An alanine at the start of a helix stood out in this site, because the binder held it by a backbone-to-backbone hydrogen bond. It belonged to a response regulator receiver domain-containing protein from Hyphomicrobiales, and the binder was an antibody Fv. All structures and outcomes here were predicted, and none was measured.

Target sequence: MWMGNRMRTIAVIDDNPSMLKGLDRLLSAHGFRVQTFTSAELFLENLAACEVDCLLLDIHLGGISGIDLQRRLTSSGTDLPVIFMTAIDNEATRQEAFDAGCVAYLRKPFLANLLIDAINKVP

Starting design: VH: EVQLQESGPSLVKPSQTLSLTCSVTGDSVTNLDSNWIRKFPGNKLEYMGYIFSDGSTGYSPSLKSRISITRDTSKNQHYLQLNSVTSEDTATYYCASGYSADYNILDYWGQGTTLTVSS VL: DIVMTQSHKFMSTSVGHRVSITCKASQDILGLVAWYQQKPGQSPKLLIYWASNRYTGVPDRFTGSGSGTDFTLTISNVQSEDLADYFCQQGFFDISTFGGGTKLEIK

In silico complex, binder last:
């Protein structure tokens, strides 16, 4: 009965509730179903209960980092596309994210259309 | 062409309720996100609130306790109600609209209606 | 709430000159900024949306730029009809907010 297969569900992880509120509105206006989490731990607690098509996350979270979360998902066999959004602008961190298997790495500040374009490129 | 027209009183006494109407032509209020904005005598704009195409509403925190926005889809109108007005509510009131895909950009504006709150 | 700050309430320039009007957001808004022009006795008109996109019918001399928290409306080759108030607006939240406005005067 769940109809999420036709409408892609984006999970968003950011420890800033204000950013989550705005991203929820932006992505919902573009036709996505959105689930927001203030921590990687909360996302992990809910992962089995929902069908998520893409994970959008900040690297710097208050607990488990975004890259560490990606590694946990990969090691558990979860094939979930990951897009990072981060203020970190150094090549070592960017390369670490791609080595861990992310599909896009968005450096803050970025415009909303760059994010939407990145999500739309995920199969 | 979407066109908006505000109507209502130009003068209201303190403590009364202001009621304004926005009449919409060129498209349905069910296809538009509708907004109320006011401009104070000092030339500052204040976003007041919305009624989106799906009928959901939201209000500025500073007005939340005294504002209501409703609509009548058969008349293609939406309405602003502001309770317990004071002289600080003296302003020019605008309705403004856009499509949901444009999320909060305001393509269409009414001509505005000036309200004075005076004893 | 996101506070939008236009640091200059008044600006003065001459026909043919260039002017830049600035707007600063209290947080990153992903470039979801619009700019409005309000000429005396008229309603606001949309000029720029999503930081840099020119609305239909707006002359090329109006350009928007910026990202993060810092946004600019630039008017090149200013014309006498550009006498107006200019407002920035964030569209990141459902409850929007406007900057305090900048009045452009033409000498």
């Amino acid at each position: 009965m769940w109809m999420g297969n036709r409408m892609r569900t984006i999970a968003v992880i950011d420890d800033n509730p204000s950013m989550l509120k705005g991203l929820d509105r932006l992505l919902s206006a573009h036709g996505f179903r959105v689930q927001t989490f203030t921590s990687a731990e909360l996302f992990l607690e809910n992962l089995a209960a929902c069908e998520v098509d893409c994970l959008l996350l900040d690297i710097h979270l208050g607990g488990i980092s975004g890259i560490d979360l990606q590694r946990r998902l990969t090691s558990s066999g979860t094939d979930l596309p990951v897009i990072f959004m981060t203020a970190i602008d150094n090549e070592a961190t960017r390369q670490e994210a791609f080595d861990a298997g992310c599909v896009a790495y968005l450096r803050k500040p970025f415009l909303a259309n760059l994010l939407i374009d990145a999500i739309n490129k995920v199969p | 062409e979407v066109q908006l027209q505000e109507s209502g009183p130009s003068l209201v006494k303190p403590s009364q309720t202001l009621s304004l109407t926005c009449s919409v032509t060129g498209d349905s209020v069910t296809n538009l996100d509708s907004n109320w904005i006011r401009k104070f005598p000092g030339n500052k704009l204040e976003y007041m609130g919305y009624i989106f195409s799906d009928g959901s509403t939201g209000y500025s925190p500073s007005l939340k306790s005294r504002i209501s926005i409703t609509r009548d889809t058969s008349k293609n109108q939406h309405y602003l109600q502001l309770n317990s007005v004071t002289s600080e509510d003296t302003a020019t009131y605008y309705c403004a609209s856009g499509y949901s895909a444009d999320y909060n950009i305001l393509d269409y504006w009414g001509q505005g209606t000036t309200l004075t709150v005076s004893s | 709430d996101i506070v939008m700050t236009q640091s200059h309430k008044f600006m003065s320039t001459s026909v043919g000159h260039r002017v830049s009007i600035t707007c600063k957001a209290s947080q990153d808004i992903l470039g979801l900024v619009a700019w409005y022009q309000q000429k005396p006795g008229q309603s606001p008109k949309l000029l720029i949306y999503w930081a840099s996109n020119r609305y239909t019918g707006v002359p090329d001399r109006f350009t928007g730029s910026g990202s993060g928290t810092d946004f600019t409306l630039t008017i090149s080759n200013v014309q006498s009809e550009d006498l107006a108030d200019y407002f920035c607006q964030q569209g990141f939240f459902d409850i929007s907010t406007f900057g305090g406005g900048t009045k452009l005067e033409i000498k």

H: and L: mark the binder's heavy and light chains, and target residues have no prefix. Numbering is sequential along each chain.

The first variant was H:Y103F/L:L30V/L:F92H. H:Y103, in CDR-H3, had rested against R25, L26, A29 and H30. L:L30, in CDR-L1, had touched L23, F110 and A112, the alanine whose backbone it bonded. L:F92, in CDR-L3, had covered M19 and G22. The variant ranked far lower than the start. It could not be placed reliably on the target, and no single edit could be blamed.

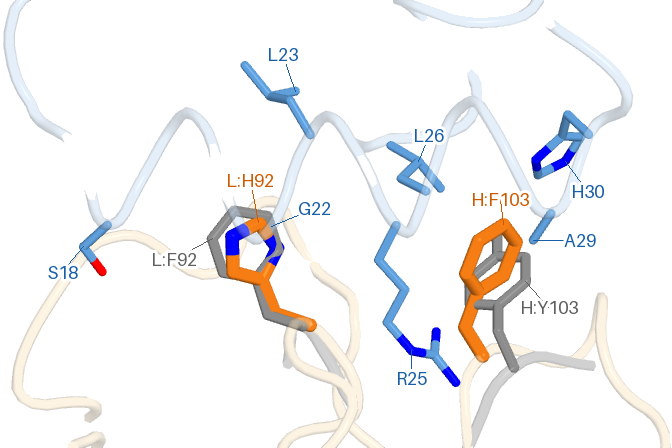
H:Y103F and L:F92H laid onto the starting pose near G22, R25 and H30, with old side chains gray, new ones orange and target residues blue. In every panel, a dashed line is a polar contact in that particular model; the description keeps to bonds found in a majority of the models.

H:F52Q replaced a CDR-H2 ring that had only grazed R25. Predicted affinity fell. The glutamine stayed just as peripheral, but light-chain contacts shifted: among other changes, L:D94 gained a salt bridge to R25, while L:L30 left L23 and L:F93 left K21 and G22. The cost may therefore have been indirect.

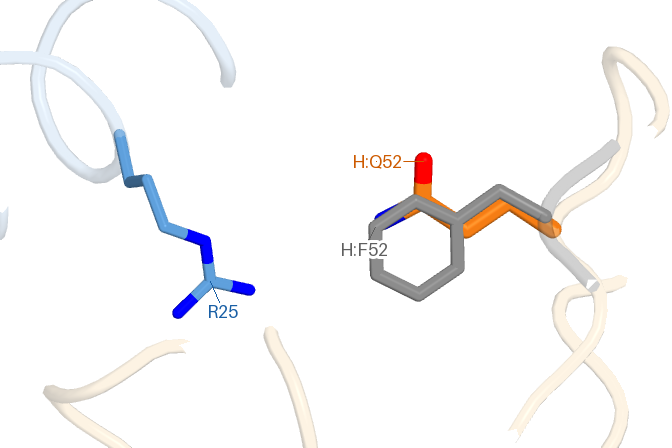
H:F52Q beside R25.

L:L32V shortened a CDR-L1 leucine that had leaned on A112. The edit was predicted to be harmful. Valine, one carbon smaller, scarcely reached A112. Although L:F92 picked up L23 and L26, the hydrogen bond from L:Q27 to S18 disappeared, as did the contacts of L:L30 with L23 and L:F93 with K21. Leucine's reach probably helped seat the loop.

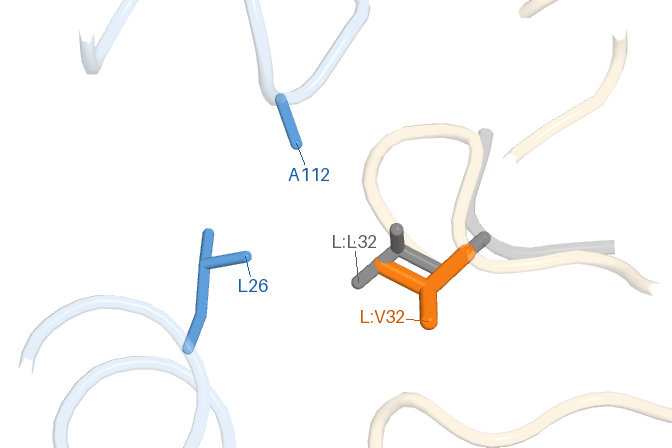
L:L32V with L26 and A112.

L:L30I put an isomer in place of the leucine lying against L23, F110 and A112. This variant was expected to be a weaker binder. Isoleucine kept A112 and the backbone bond and touched M19, but lost L23 and F110. Both residues are hydrophobic and of equal size, so this patch seemed sensitive to where the side chain branched.

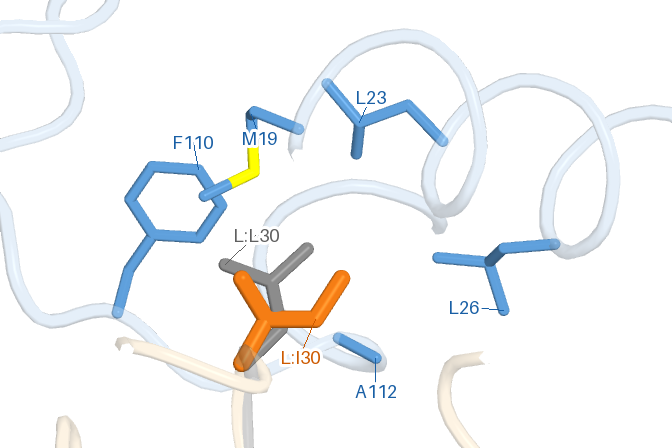
L:L30I among M19, L23, F110 and A112.

H:Y103F/L:L32V removed the hydroxyl from the ring spanning R25, L26, A29 and H30, and again shortened the leucine at A112. It ranked lower than the running best, still the starting design. Phenylalanine kept all the tyrosine's partners except H30, and valine again fell short of A112. Since L:L32V had been unfavorable alone, the hydroxyl's worth remained unclear.

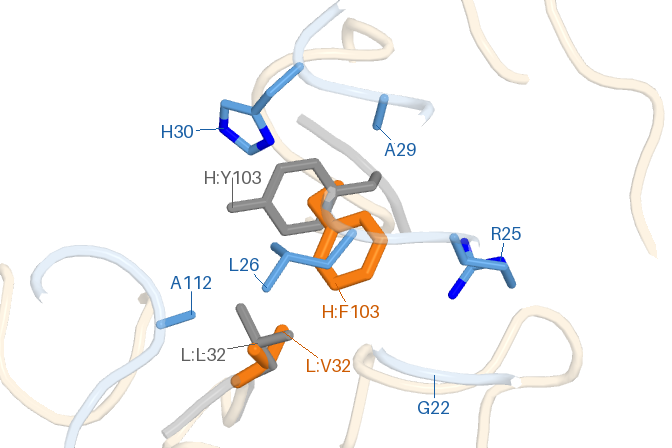
H:Y103F/L:L32V near R25, L26, A29, H30 and A112.

L:F92A cut the ring over M19 and G22 down to a methyl group. Predicted affinity fell sharply, and no dependable complex emerged. Glycine leaves a hollow on a helix surface, which a broad ring can cover and alanine presumably could not.

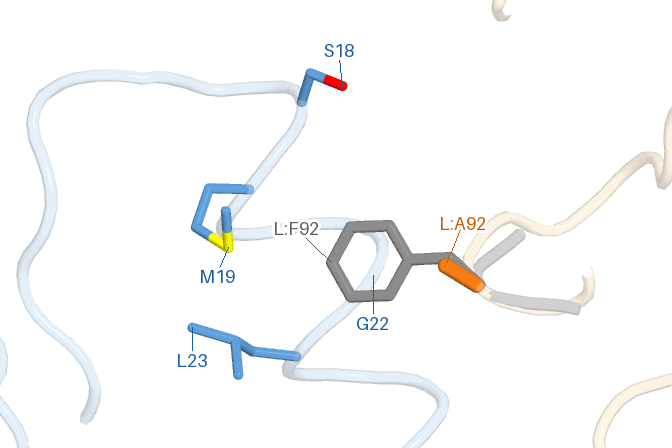
L:F92A laid onto the starting pose beside S18, M19, G22 and L23.

H:Y103F/L:L30E paired the same hydroxyl removal near H30 with an acid in place of the leucine at L23, F110 and A112. The pair was predicted to be very harmful, leaving the binding geometry uncertain. Burying a carboxylate among nonpolar side chains was a plausible cause, although that edit was not tested alone.

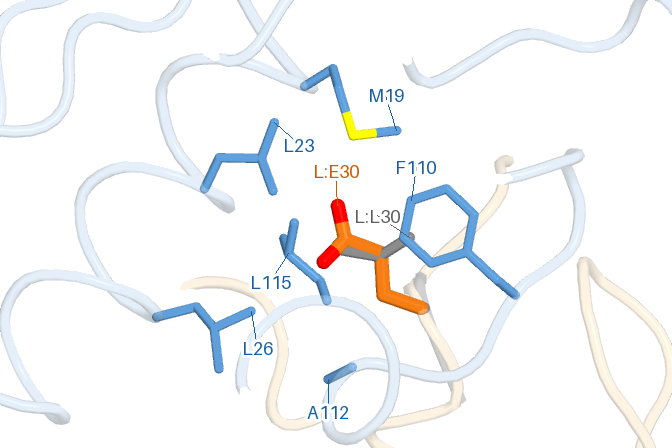
L:L30E laid onto the starting pose among M19, L23, F110 and A112.

H:Y103K/L:Q27I/L:L30Q replaced the tyrosine lying between R25 and H30, the CDR-L1 glutamine bonded to S18, and the leucine against L23 and F110. It ranked far lower and had no trustworthy placement. Isoleucine cannot form a side-chain hydrogen bond, and glutamine suits an oily patch poorly, but the effects could not be separated.

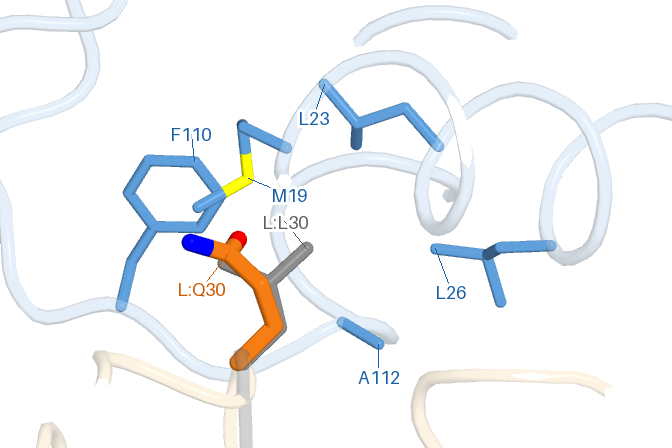
L:L30Q laid onto the starting pose near M19, L23, F110 and A112.

H:Y103E/L:D28E changed the tyrosine on R25, L26, A29 and H30 and lengthened a CDR-L1 aspartate that had touched M19. A much weaker binder was expected. H:E103 kept L26 and hydrogen-bonded to H30 but gave up R25 and A29, while L:E28 traded M19 for P109. The new bond apparently did not make up for the lost packing.

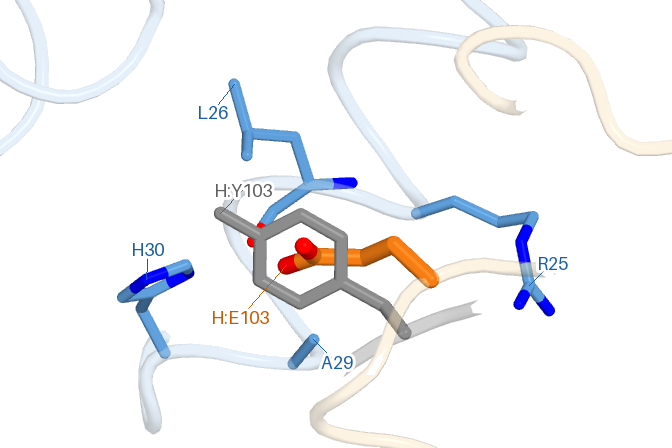
H:Y103E with R25, L26, A29 and H30.

H:F52Y added a hydroxyl to the ring that had brushed R25. The variant ranked lower. Tyrosine likewise hardly met R25, while L:L30 gained M19 and L:W50, in CDR-L2, gained L26 and H30. These contacts did not explain the decline.

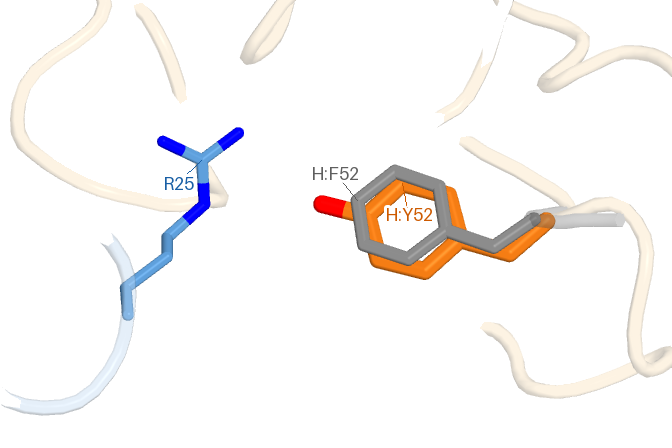
H:F52Y next to R25.

H:N104H/L:L30W replaced a CDR-H3 asparagine that had hydrogen-bonded to R25 and enlarged the leucine at L23, F110 and A112. Predicted affinity dropped steeply, and the complex could not be modelled with confidence. Tryptophan may have been too bulky for the patch, though the histidine could also have contributed.

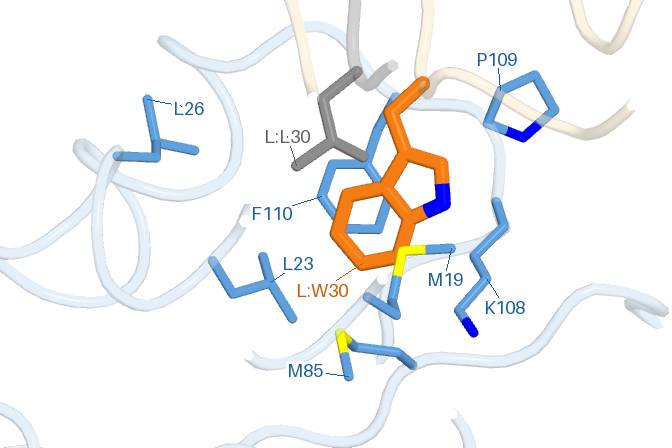
L:L30W near M19, L23, P109 and F110.

H:A101K placed lysine at a CDR-H3 position with no lasting target contact. The edit was predicted to be helpful, and this variant became the running best. The lysine found no consistent partner either, so an effect on loop shape or overall charge could only be conjectured.

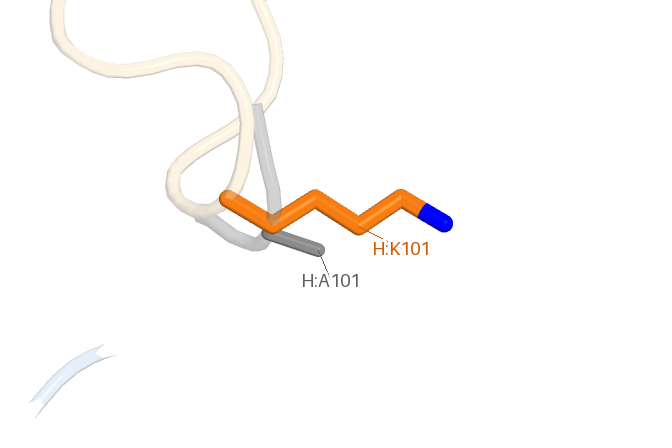
H:A101K, with no target residue close enough to draw.

On that background, H:Y103R/H:D107K replaced the tyrosine, now touching L26, A29 and H30, and a CDR-H3 aspartate without a regular target partner. Predicted affinity rose, and both edits were carried forward. H:R103 lay against R25 and L26, despite the like charge on R25. Meanwhile L:D94 formed a salt bridge with R25, and L:L30 gained M19. Arginine's long chain may have preserved packing while the salt bridge eased repulsion, but neither edit could be credited alone.

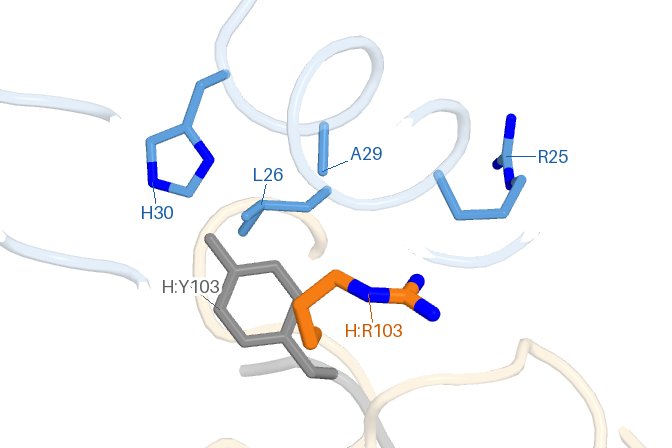
H:Y103R alongside R25, L26, A29 and H30.

L:G31A/L:L32F enlarged neighboring CDR-L1 residues, a glycine that had skimmed L111 and the leucine on A112. The variant ranked far lower than the running best and yielded no reliable arrangement. Crowding beside the backbone bond was one possibility, and loss of glycine's conformational freedom was another.

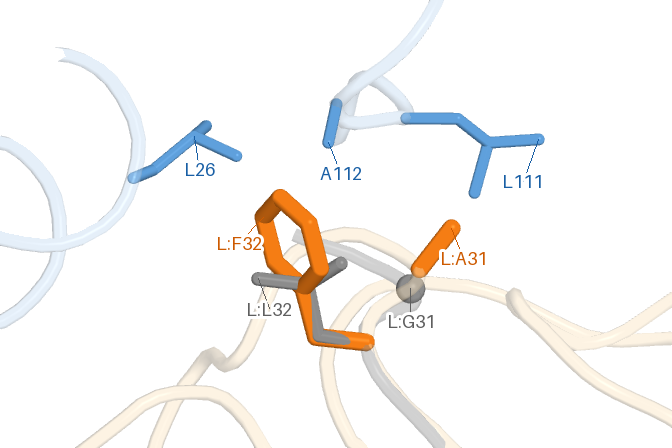
L:G31A/L:L32F laid onto the earlier design's pose near L26, L111 and A112.

H:S56D/H:S100T/H:N104Q edited CDR-H2 and CDR-H3. H:S100 had only just reached A29, while H:S56 and, by now, H:N104 had no persistent target contact. The variant was expected to be a stronger binder and became the running best. H:T100 settled against A29 and H:K101 against H30, whereas H:D56 and H:Q104 remained unengaged. Threonine's extra methyl group offered a likely explanation, though it was not isolated.

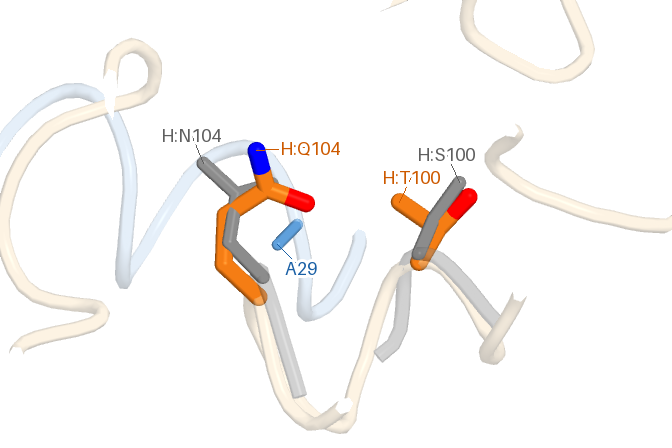
H:S100T and H:N104Q, shown with A29.

The overall best thus carried H:S56D/H:S100T/H:A101K/H:Y103R/H:N104Q/H:D107K, with its light chain unchanged. It ranked far higher than the start, and its interface was predicted with confidence.

Final design: VH: EVQLQESGPSLVKPSQTLSLTCSVTGDSVTNLDSNWIRKFPGNKLEYMGYIFSDGDTGYSPSLKSRISITRDTSKNQHYLQLNSVTSEDTATYYCASGYTKDRQILKYWGQGTTLTVSS VL: DIVMTQSHKFMSTSVGHRVSITCKASQDILGLVAWYQQKPGQSPKLLIYWASNRYTGVPDRFTGSGSGTDFTLTISNVQSEDLADYFCQQGFFDISTFGGGTKLEIK

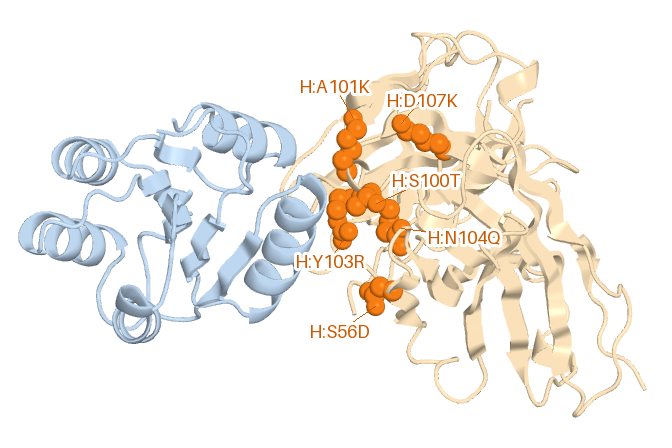
The whole final complex, with the target pale blue, the binder pale orange and side chains that differ from the start as orange spheres.

The predictions favored a light chain that fitted the target's nonpolar surface closely. Leucine at L:30 reached M19, L23, F110 and A112 and made the backbone bond, leucine at L:32 met A112, and phenylalanine at L:92 covered M19 and G22. Around them, L:F93 lay on K21 and G22, and L:W50 on L26, H30, A112 and N113. L:Q27 supplied an amide for S18 and L:D94 an acid for R25, though none of these surrounding residues was tested alone.

In CDR-H3, the predictions favored lysine at H:101, whose backbone ultimately hydrogen-bonded to H30. Within combinations, they also favored threonine at H:100 against A29 and arginine at H:103 along R25 and L26. They argued against beta-branched replacements at L:30 and L:32, removal of the L:92 ring, and glutamine or tyrosine at H:52. On the less direct evidence of combined edits, they also disfavored polar or oversized residues at L:30, extra bulk at L:31 and L:32, and an acid at H:103.